# Substitutions in a minibinder against a RelE-like toxin

The target was the bacterial RelE-like cytotoxic translational repressor of a toxin-antitoxin stability system.

Target sequence: MAYTSTVKYAPMSLVEMPEFTERAEELLSEEQCYELLTHIAQNPECGDVMPGTGGVRKLRWALAGKGKRGGARVIYYYHDRHMPILLITMYPKSAKRDLSQAEKNELKKLMPVLVTTYKSRRRGER

Starting minibinder: MAEVLIYFEIKGEEYVVNYNTREVKPVDPDSEWGPASEVFGPEDRKVVDEALETAEIFVEAFLKKFPDERKRIVFPKTPPQ

Here is the predicted structure of the unmutated complex.
Amino acid sequence: MAYTSTVKYAPMSLVEMPEFTERAEELLSEEQCYELLTHIAQNPECGDVMPGTGGVRKLRWALAGKGKRGGARVIYYYHDRHMPILLITMYPKSAKRDLSQAEKNELKKLMPVLVTTYKSRRRGER
Amino acid sequence: MAEVLIYFEIKGEEYVVNYNTREVKPVDPDSEWGPASEVFGPEDRKVVDEALETAEIFVEAFLKKFPDERKRIVFPKTPPQ
Repeated sequence: MAYTSTVKYAPMSLVEMPEFTERAEELLSEEQCYELLTHIAQNPECGDVMPGTGGVRKLRWALAGKGKRGGARVIYYYHDRHMPILLITMYPKSAKRDLSQAEKNELKKLMPVLVTTYKSRRRGER
Repeated sequence: MAEVLIYFEIKGEEYVVNYNTREVKPVDPDSEWGPASEVFGPEDRKVVDEALETAEIFVEAFLKKFPDERKRIVFPKTPPQ
């Protein structure tokens, strides 16, 4: 199954940052993780933009096999189809309801730097 | 283990590469990690190299900008040098 979105710059569709990888291993089977990534790759704007983060999104995701225990929150960044989707972190609904203001401020500082650095390195444009 | 993983597609098939180990596998729970030379011919290995370069860009930008932030919301693993 293709969980990468169609992009002009094959092959880079999603990048897992270490926090995401660690949390996903705790919460999901490998197959369940691939299902999640496929959903995001096919629907990159499915999560809601979190105010104050520079465009970082939060997706609510059901934890299969847990029944009524609730879901998880997936924190990710989508800029456009020319840049891979960045998977930042994940946590169960029960453990944390929202990022702190400090965490949101750090994301707000980071996202423009990542976008600018990536686009400068890939295209050599200003 | 906290690792940087990059997902990409070659000829309609999905793969994942681990930035820290430089190993690759098909996106399939039953697949095993291995070196790109055992999975891909020379042309397809260029795609793997591009994926790894993208991960490096993200890791460099993050750690250069926020070296103390590994304790906060994003904890990228230090890439092999």

All structures and binding effects described here were computed by a predictive model rather than measured.

## The margins of the interface

The first design carried Y19F, at a binder loop tyrosine with no persistent contact with the target. The substitution was predicted to be tolerated. Phenylalanine made no lasting contact either, so the missing hydroxyl probably had no role at the interface. The starting sequence remained the working design.

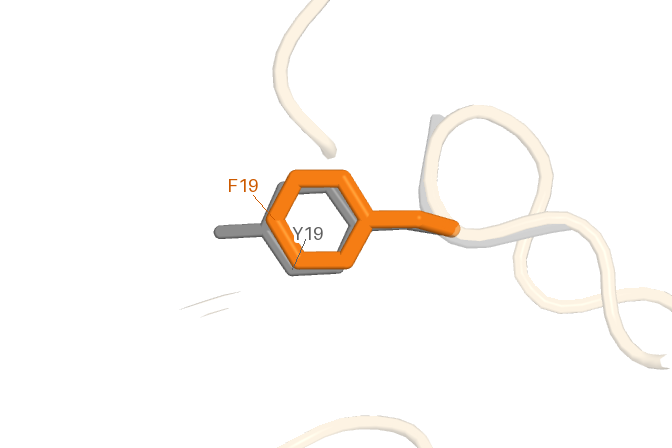
Y19F, with no target residue near enough to draw; close-ups show the old side chain in gray, the new in orange and target residues in blue. In every panel, a dashed line is a polar contact in that particular model; some don't hold up in repeat predictions, and the text doesn't count them.

The next design combined E60L, F66V and P76Y. The binder's helical Glu60 and loop residue Pro76 had no regular partners, while its Phe66 rested on target Leu110. By the model, this design was far less likely to bind, and it was dropped. It could not be placed reliably on the target, so its contacts offered no explanation.

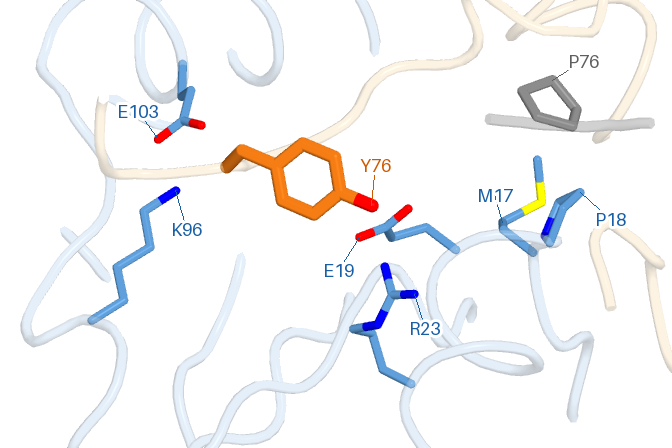
P76Y, overlaid on the earlier design's pose, with target Met17, Pro18, Glu19, Arg23, Lys96 and Glu103.

M1Q replaced the binder's first residue, which had no stable hold on the target. Predicted binding was stronger, and this became the working design. Gln1 found no consistent partner either, although binder Phe58 now reached target Met17. Any benefit seemed indirect, and the contacts did not reveal how it arose.

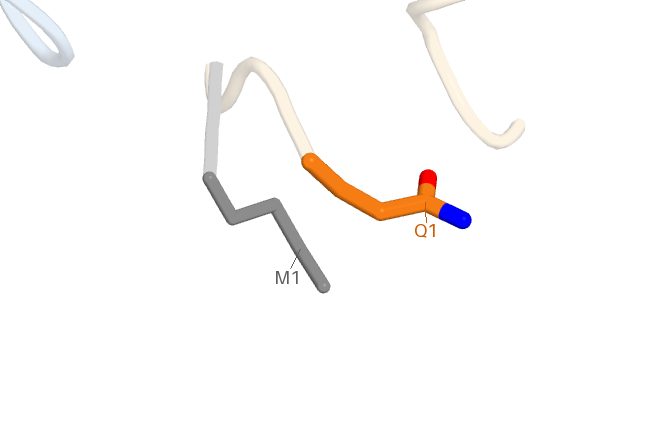
M1Q, with no target residue within drawing distance.

## The N-terminal segment and neighbouring positions

V4I and V27T altered two binder loop valines, which lay against target Pro18 and Tyr34, respectively. The pair was predicted to be severely damaging and was not kept. Both new residues retained their partners, but binder Leu5 lost target Thr21, and binder Pro29 lost target Glu31 and Tyr34. Added bulk at position 4 or polarity at position 27 may have shifted nearby residues.

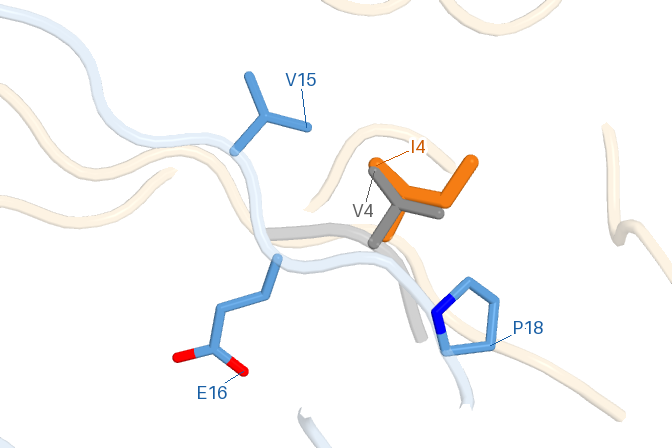
V4I beside target Val15, Glu16 and Pro18.

L5G, E9Y and D28H were tested together. Binder Leu5 formed a backbone hydrogen bond with target Glu16, as paired strands do, and its side chain lay against Glu16 and Thr21. Binder Glu9 contacted and hydrogen-bonded to target Tyr3, while binder Asp28 grazed target Glu30 and Tyr34. The design was predicted to bind much worse and was set aside. Gly5 kept the backbone bond but lost the packing, Tyr9 met target Pro11, and His28 only brushed target Tyr34. Glycine lacks a side chain and tends to destabilize strands, making it a plausible but unproven cause.

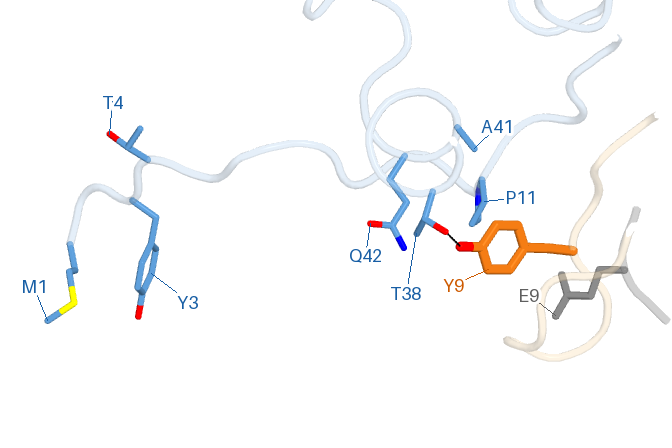
E9Y with target Met1, Tyr3, Thr4, Pro11, Thr38, Ala41 and Gln42.

A2G and A61V changed two binder alanines: Ala2 sat against target Pro18, and Ala61, in the helix, against target Leu114. Predicted binding was much stronger, and both substitutions entered the working design. Gly2 only skimmed target Pro18, Thr21 and Glu22, whereas Val61 spanned target Val113, Leu114 and Thr117. The binder shifted, bringing its Phe62 onto target Leu86 and Leu110 while giving up some contacts with target Met17, Pro18 and Glu22. Valine probably filled the largely nonpolar space between the helices better than alanine, although a more flexible terminus could also have contributed.

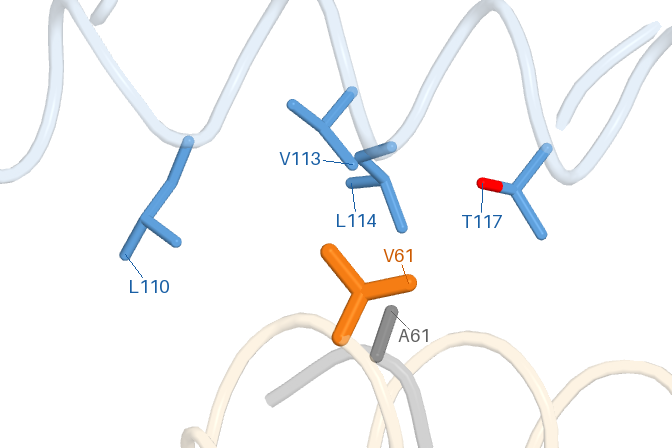
A61V facing target Leu110, Val113, Leu114 and Thr117.

E3R and V4A came next. The backbone of binder Glu3 was hydrogen-bonded to target Thr21, and binder Val4 nestled against target Met17 and Pro18. The combination was expected to hurt greatly and was discarded. Arg3 preserved the hydrogen bond and added a salt bridge to target Glu25, but Ala4 was left with only a glancing contact with target Glu16. An exposed ion pair may have been poor compensation for lost nonpolar packing.

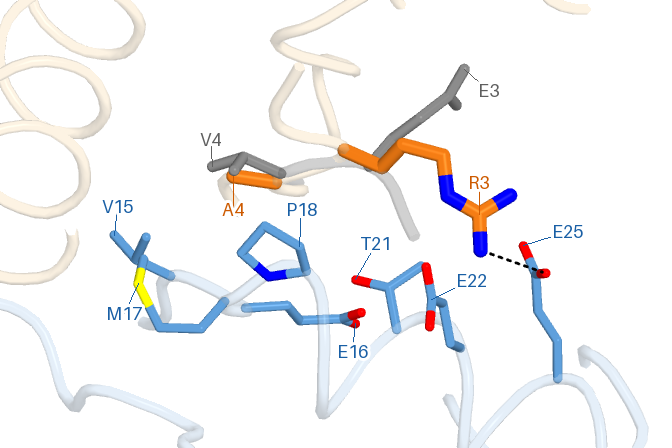
E3R and V4A alongside target Val15, Glu16, Met17, Pro18, Thr21, Glu22 and Glu25.

## The contact helix and the patch around target Tyr34

V27E put a carboxylate where the binder's valine had leaned on target Tyr34. The design was less likely to bind, by the model, so valine stayed. Glu27 still lay against the ring, and lost contact therefore did not explain the result. A negative charge may have been unfavorable on a target helix that also carried Glu30 and Glu31.

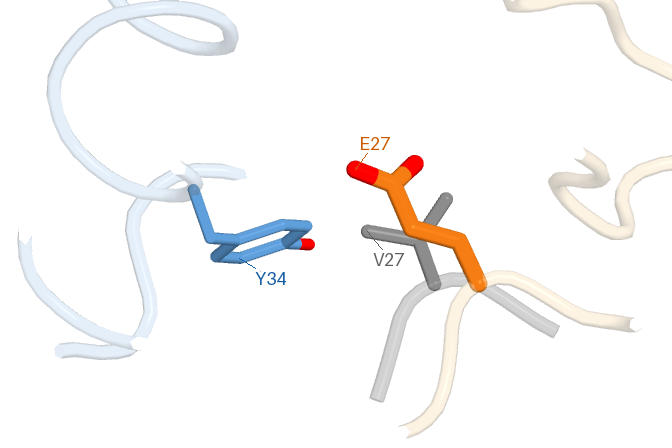
V27E next to target Tyr34.

F58W and V61D both fell in the binder's helix. Phe58 sat among target Val15, Met83, Pro84, Leu86 and Leu114, and Val61 covered target Val113, Leu114 and Thr117. Predicted binding was far weaker, and neither substitution was retained. Trp58 lost target Leu86, while Asp61 exchanged its packing for a hydrogen bond to target Thr117. The binder moved, breaking the salt bridge between its Glu60 and target Arg121. Burying a carboxylate among nonpolar groups is costly, and the larger indole may also have fitted poorly; the two effects were not separated.

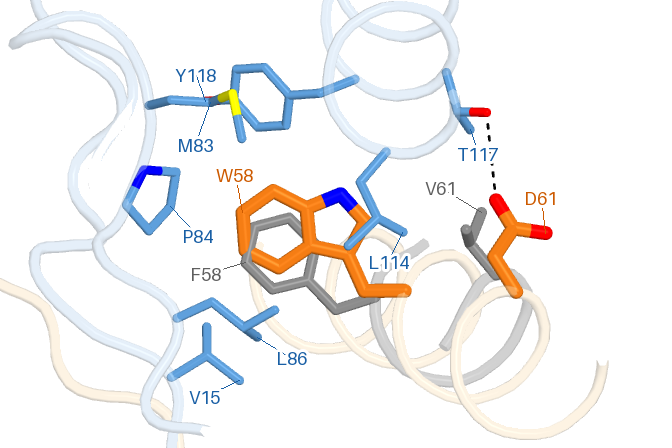
F58W and V61D among target Val15, Met83, Pro84, Leu86, Leu114, Thr117 and Tyr118.

Another design combined Y7S, K25F and D28K. Binder Tyr7 paired its backbone with target Leu14, lay across Leu14, Glu16 and Leu37, and hydrogen-bonded to Glu16. Binder Lys25 formed a salt bridge with target Glu30, which binder Asp28 touched lightly. The set was predicted to be highly damaging and was abandoned. Ser7 hydrogen-bonded to target Ser13 and Leu14 but supplied none of the ring's packing. Phe25 had no lasting partner, and Lys28 merely grazed target Tyr34. Losing the aromatic contact, the ion pair or both could account for the decline.

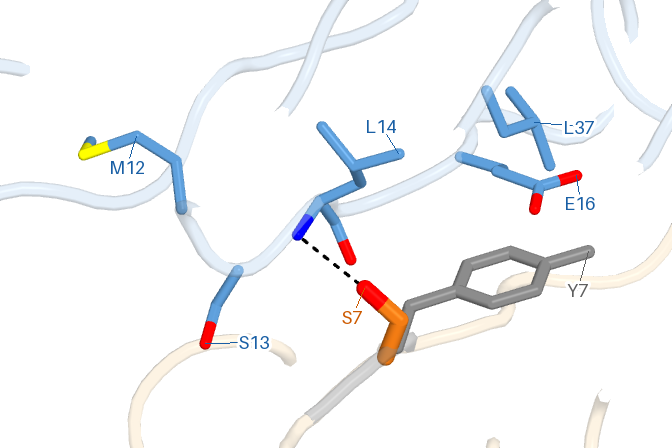
Y7S with target Met12, Ser13, Leu14, Glu16 and Leu37.

V61I and F62M changed adjacent residues of the binder's helix. Val61 contacted target Val113, Leu114 and Thr117, and Phe62 contacted target Met17, Leu86, Ile88, Leu110 and Met111. Predicted binding hardly changed, and the working design stood. Ile61 kept valine's partners, and Met62 kept all of phenylalanine's except Ile88. This surface appeared to accept different nonpolar shapes, with no need for a ring at position 62.

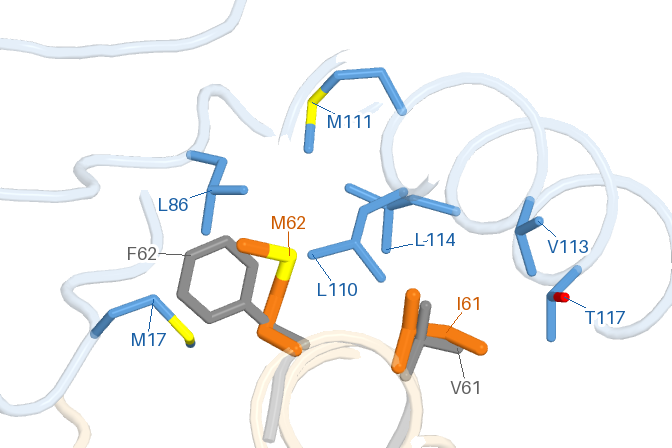
V61I and F62M against target Met17, Leu86, Leu110, Met111, Val113, Leu114 and Thr117.

L5M and V27I involved binder Leu5, on target Glu16 and Thr21, and binder Val27, on target Tyr34. The pair was expected neither to help nor to hurt and was not adopted. Both replacements reproduced the old contacts, including the backbone bond from position 5 to target Glu16. Similar nonpolar side chains apparently did the same work.

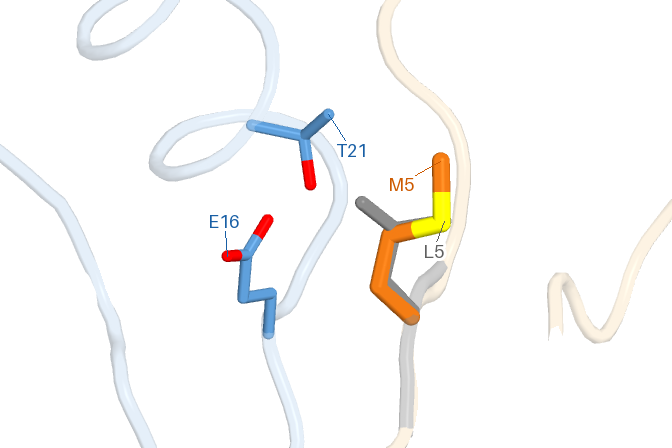
L5M beside target Glu16 and Thr21.

E9F, V27S and F62Y were introduced together. Binder Glu9 now only brushed target Ala10 and Pro11, Val27 rested on target Tyr34, and Phe62 occupied the patch around target Leu86 and Leu110. The design was predicted to bind about as well as the working design, which was retained. Phe9 settled on target Pro11, Ser27 scarcely reached Tyr34, and Tyr62 lost target Ile88 and Met111. The salt bridge from binder Lys25 to target Glu30 also disappeared. Gains may have offset losses, but neither that bridge nor close packing at position 27 seemed indispensable here.

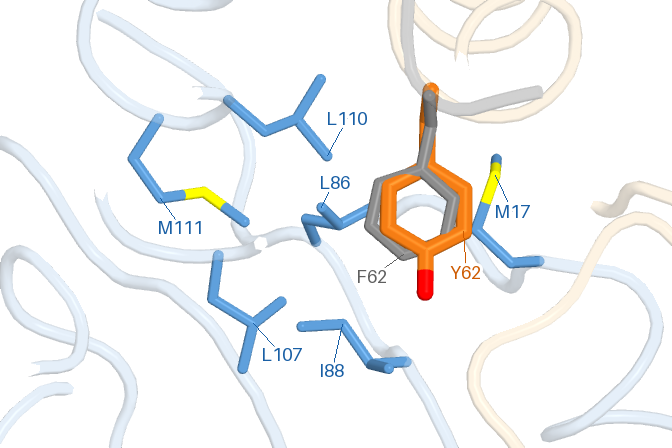
F62Y with target Met17, Leu86, Ile88, Leu107, Leu110 and Met111.

## Charged side chains around the rim

R72H replaced a binder loop arginine that had no persistent target partner in the working design. It was predicted to be neutral and was not carried forward. Histidine likewise made no regular contact, suggesting that little depended on this side chain.

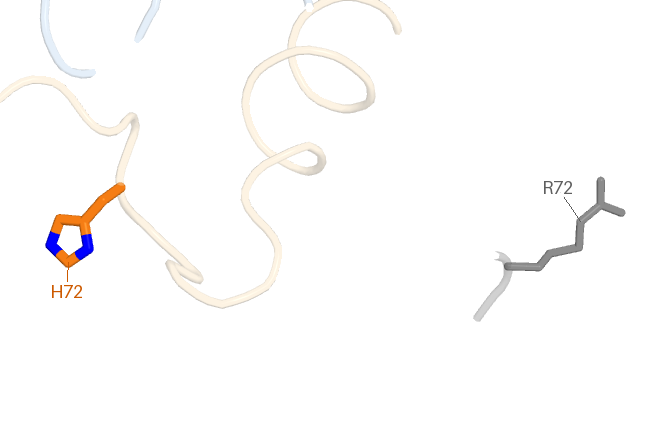
R72H, with the earlier binder overlaid on the new pose and no target residue near enough to draw.

E50D shortened an acidic residue in the binder's helix that formed a salt bridge with target Arg122. Predicted binding was essentially unchanged, and glutamate stayed. Aspartate made the same bridge, probably because the long arginine side chain could adjust to the shorter reach.

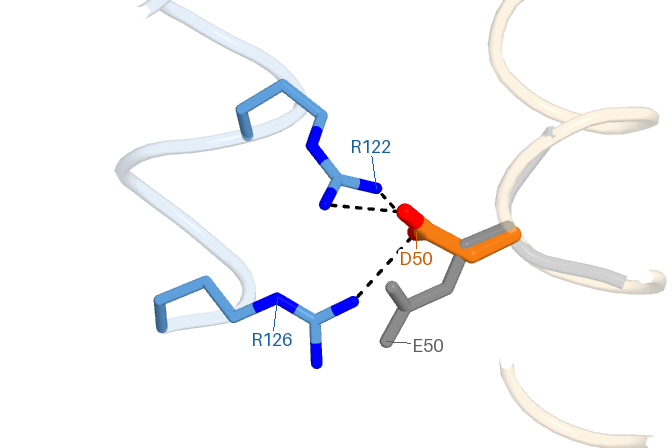
E50D near target Arg122 and Arg126.

The following design carried E14R, V27I and I57L. Binder Glu14 skimmed target Pro11 and Thr38, Val27 lay on target Tyr34, and Ile57 lay along target Thr117, Tyr118 and Arg121. The substitutions were predicted to be tolerated, without displacing the working design. Ile27 and Leu57 preserved the old contacts, as might be expected of such similar residues. Arg14 rested on target Pro11 and hydrogen-bonded to Thr38, but these additions brought no evident net gain.

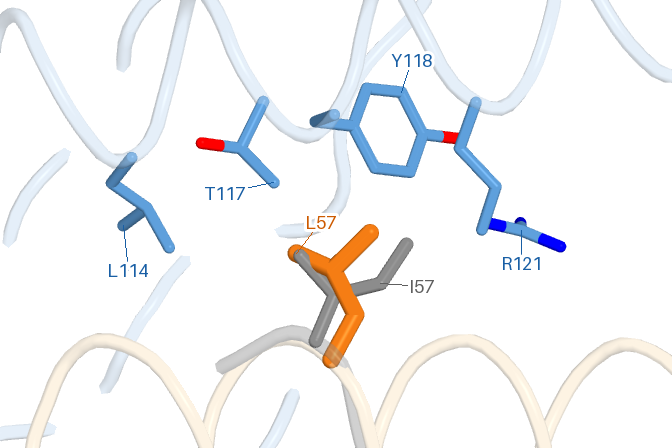
I57L alongside target Leu114, Thr117, Tyr118 and Arg121.

K25E reversed the charge of the binder strand residue that paired with target Glu30. The design was far less likely to bind, by the model, and lysine was kept. Glu25 found no stable partner, and binder Pro29 came away from target Glu30 and Glu31. Since the bridge had been lost earlier with little net effect, repulsion from this acidic patch probably added to the damage, as it may have with V27E.

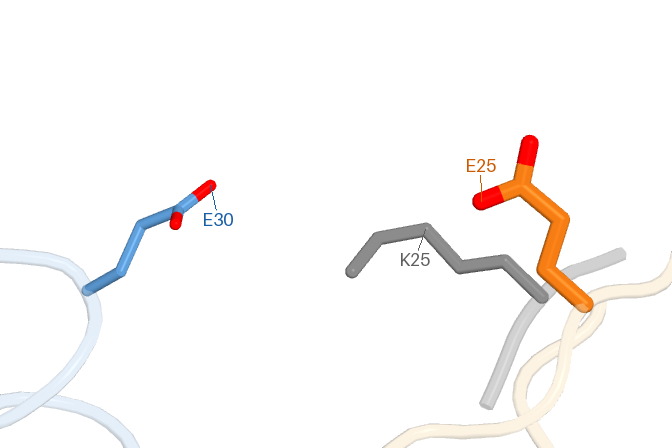
K25E opposite target Glu30.

## The N-terminus and the helix surface

E3D, E9P and F62M were combined. Binder Glu3 hydrogen-bonded through its backbone to target Thr21, Glu9 grazed target Ala10 and Pro11, and Phe62 lay on target Met17, Leu86, Ile88, Leu110 and Met111. This design was predicted to bind better and became the working design. Asp3 kept the backbone bond, Pro9 lightly touched target Ser13, and Met62 retained all but Ile88. The binder also shifted, and its Gln1 now lay on target Pro18 and made a backbone hydrogen bond to Glu22. Better seating of the terminus may explain the gain. F62M had brought no advantage when paired with V61I, and no single substitution could be credited here.

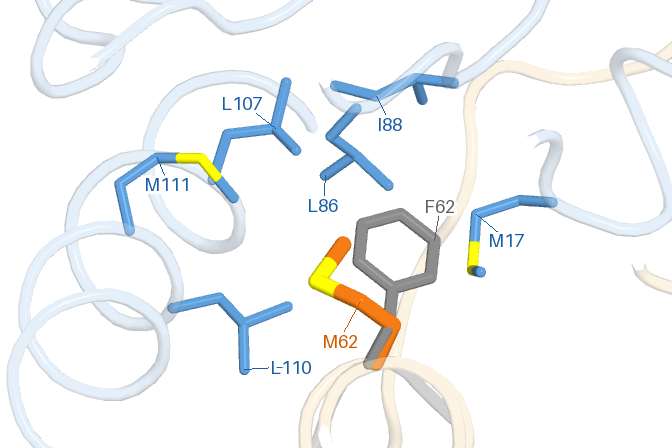
F62M among target Met17, Leu86, Ile88, Leu107, Leu110 and Met111.

E53L replaced a glutamate in the binder's helix that had no steady partner. Predicted binding stayed about level, and the substitution was not taken up. Leu53 only just reached target Glu125, while binder Ile6 and Pro79 lost touch with target Val15 and Ala95, respectively. The leucine apparently found little nonpolar surface to cover.

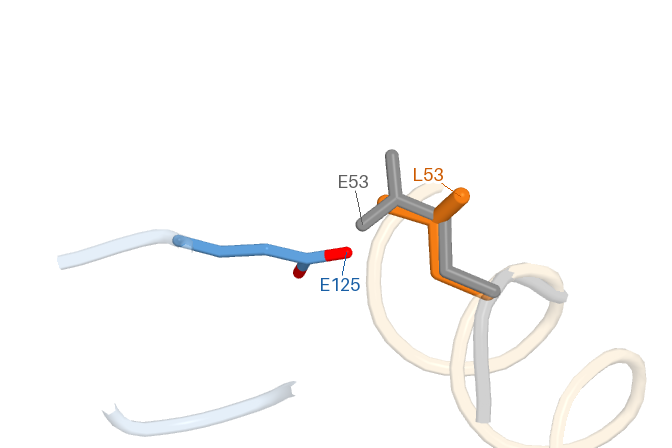
E53L near target Glu125.

## What the predictions favor at this target

The best design overall carried M1Q, A2G, E3D, E9P, A61V and F62M. It was predicted to bind far better than the starting design, and its interface was modelled with confidence.

Final minibinder: QGDVLIYFPIKGEEYVVNYNTREVKPVDPDSEWGPASEVFGPEDRKVVDEALETAEIFVEVMLKKFPDERKRIVFPKTPPQ

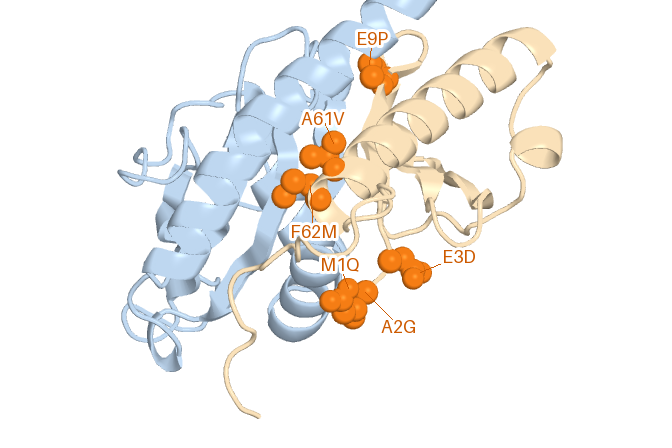
The final complex, with the target in pale blue, the binder in pale orange and side chains that differ from the start as orange spheres.

The predictions favored a binder strand paired with target Leu14 and Glu16, preceded by a terminus hydrogen-bonded along target Pro18, Thr21 and Glu22. Valine at binder position 4, leucine or methionine at 5 and tyrosine at 7 supplied the packing. Designs that shrank these residues or enlarged Val4 fared badly, though each also carried other substitutions.

The binder's helix was best served by nonpolar side chains: isoleucine or leucine at 57, phenylalanine at 58, valine or isoleucine at 61, and methionine or phenylalanine at 62. These covered the target surface around Leu86, Leu110, Leu114 and Thr117. Acidic residues at binder positions 50 and 60 could pair with target Arg122 and Arg121 at its edge. The combination of tryptophan at 58 and aspartate at 61 was strongly disfavored.

Near target Glu30, Glu31 and Tyr34, the predictions favored lysine at binder position 25 and a modest, uncharged residue at 27. The clearest feature to avoid was negative charge at either position, since each glutamate substitution weakened predicted binding on its own.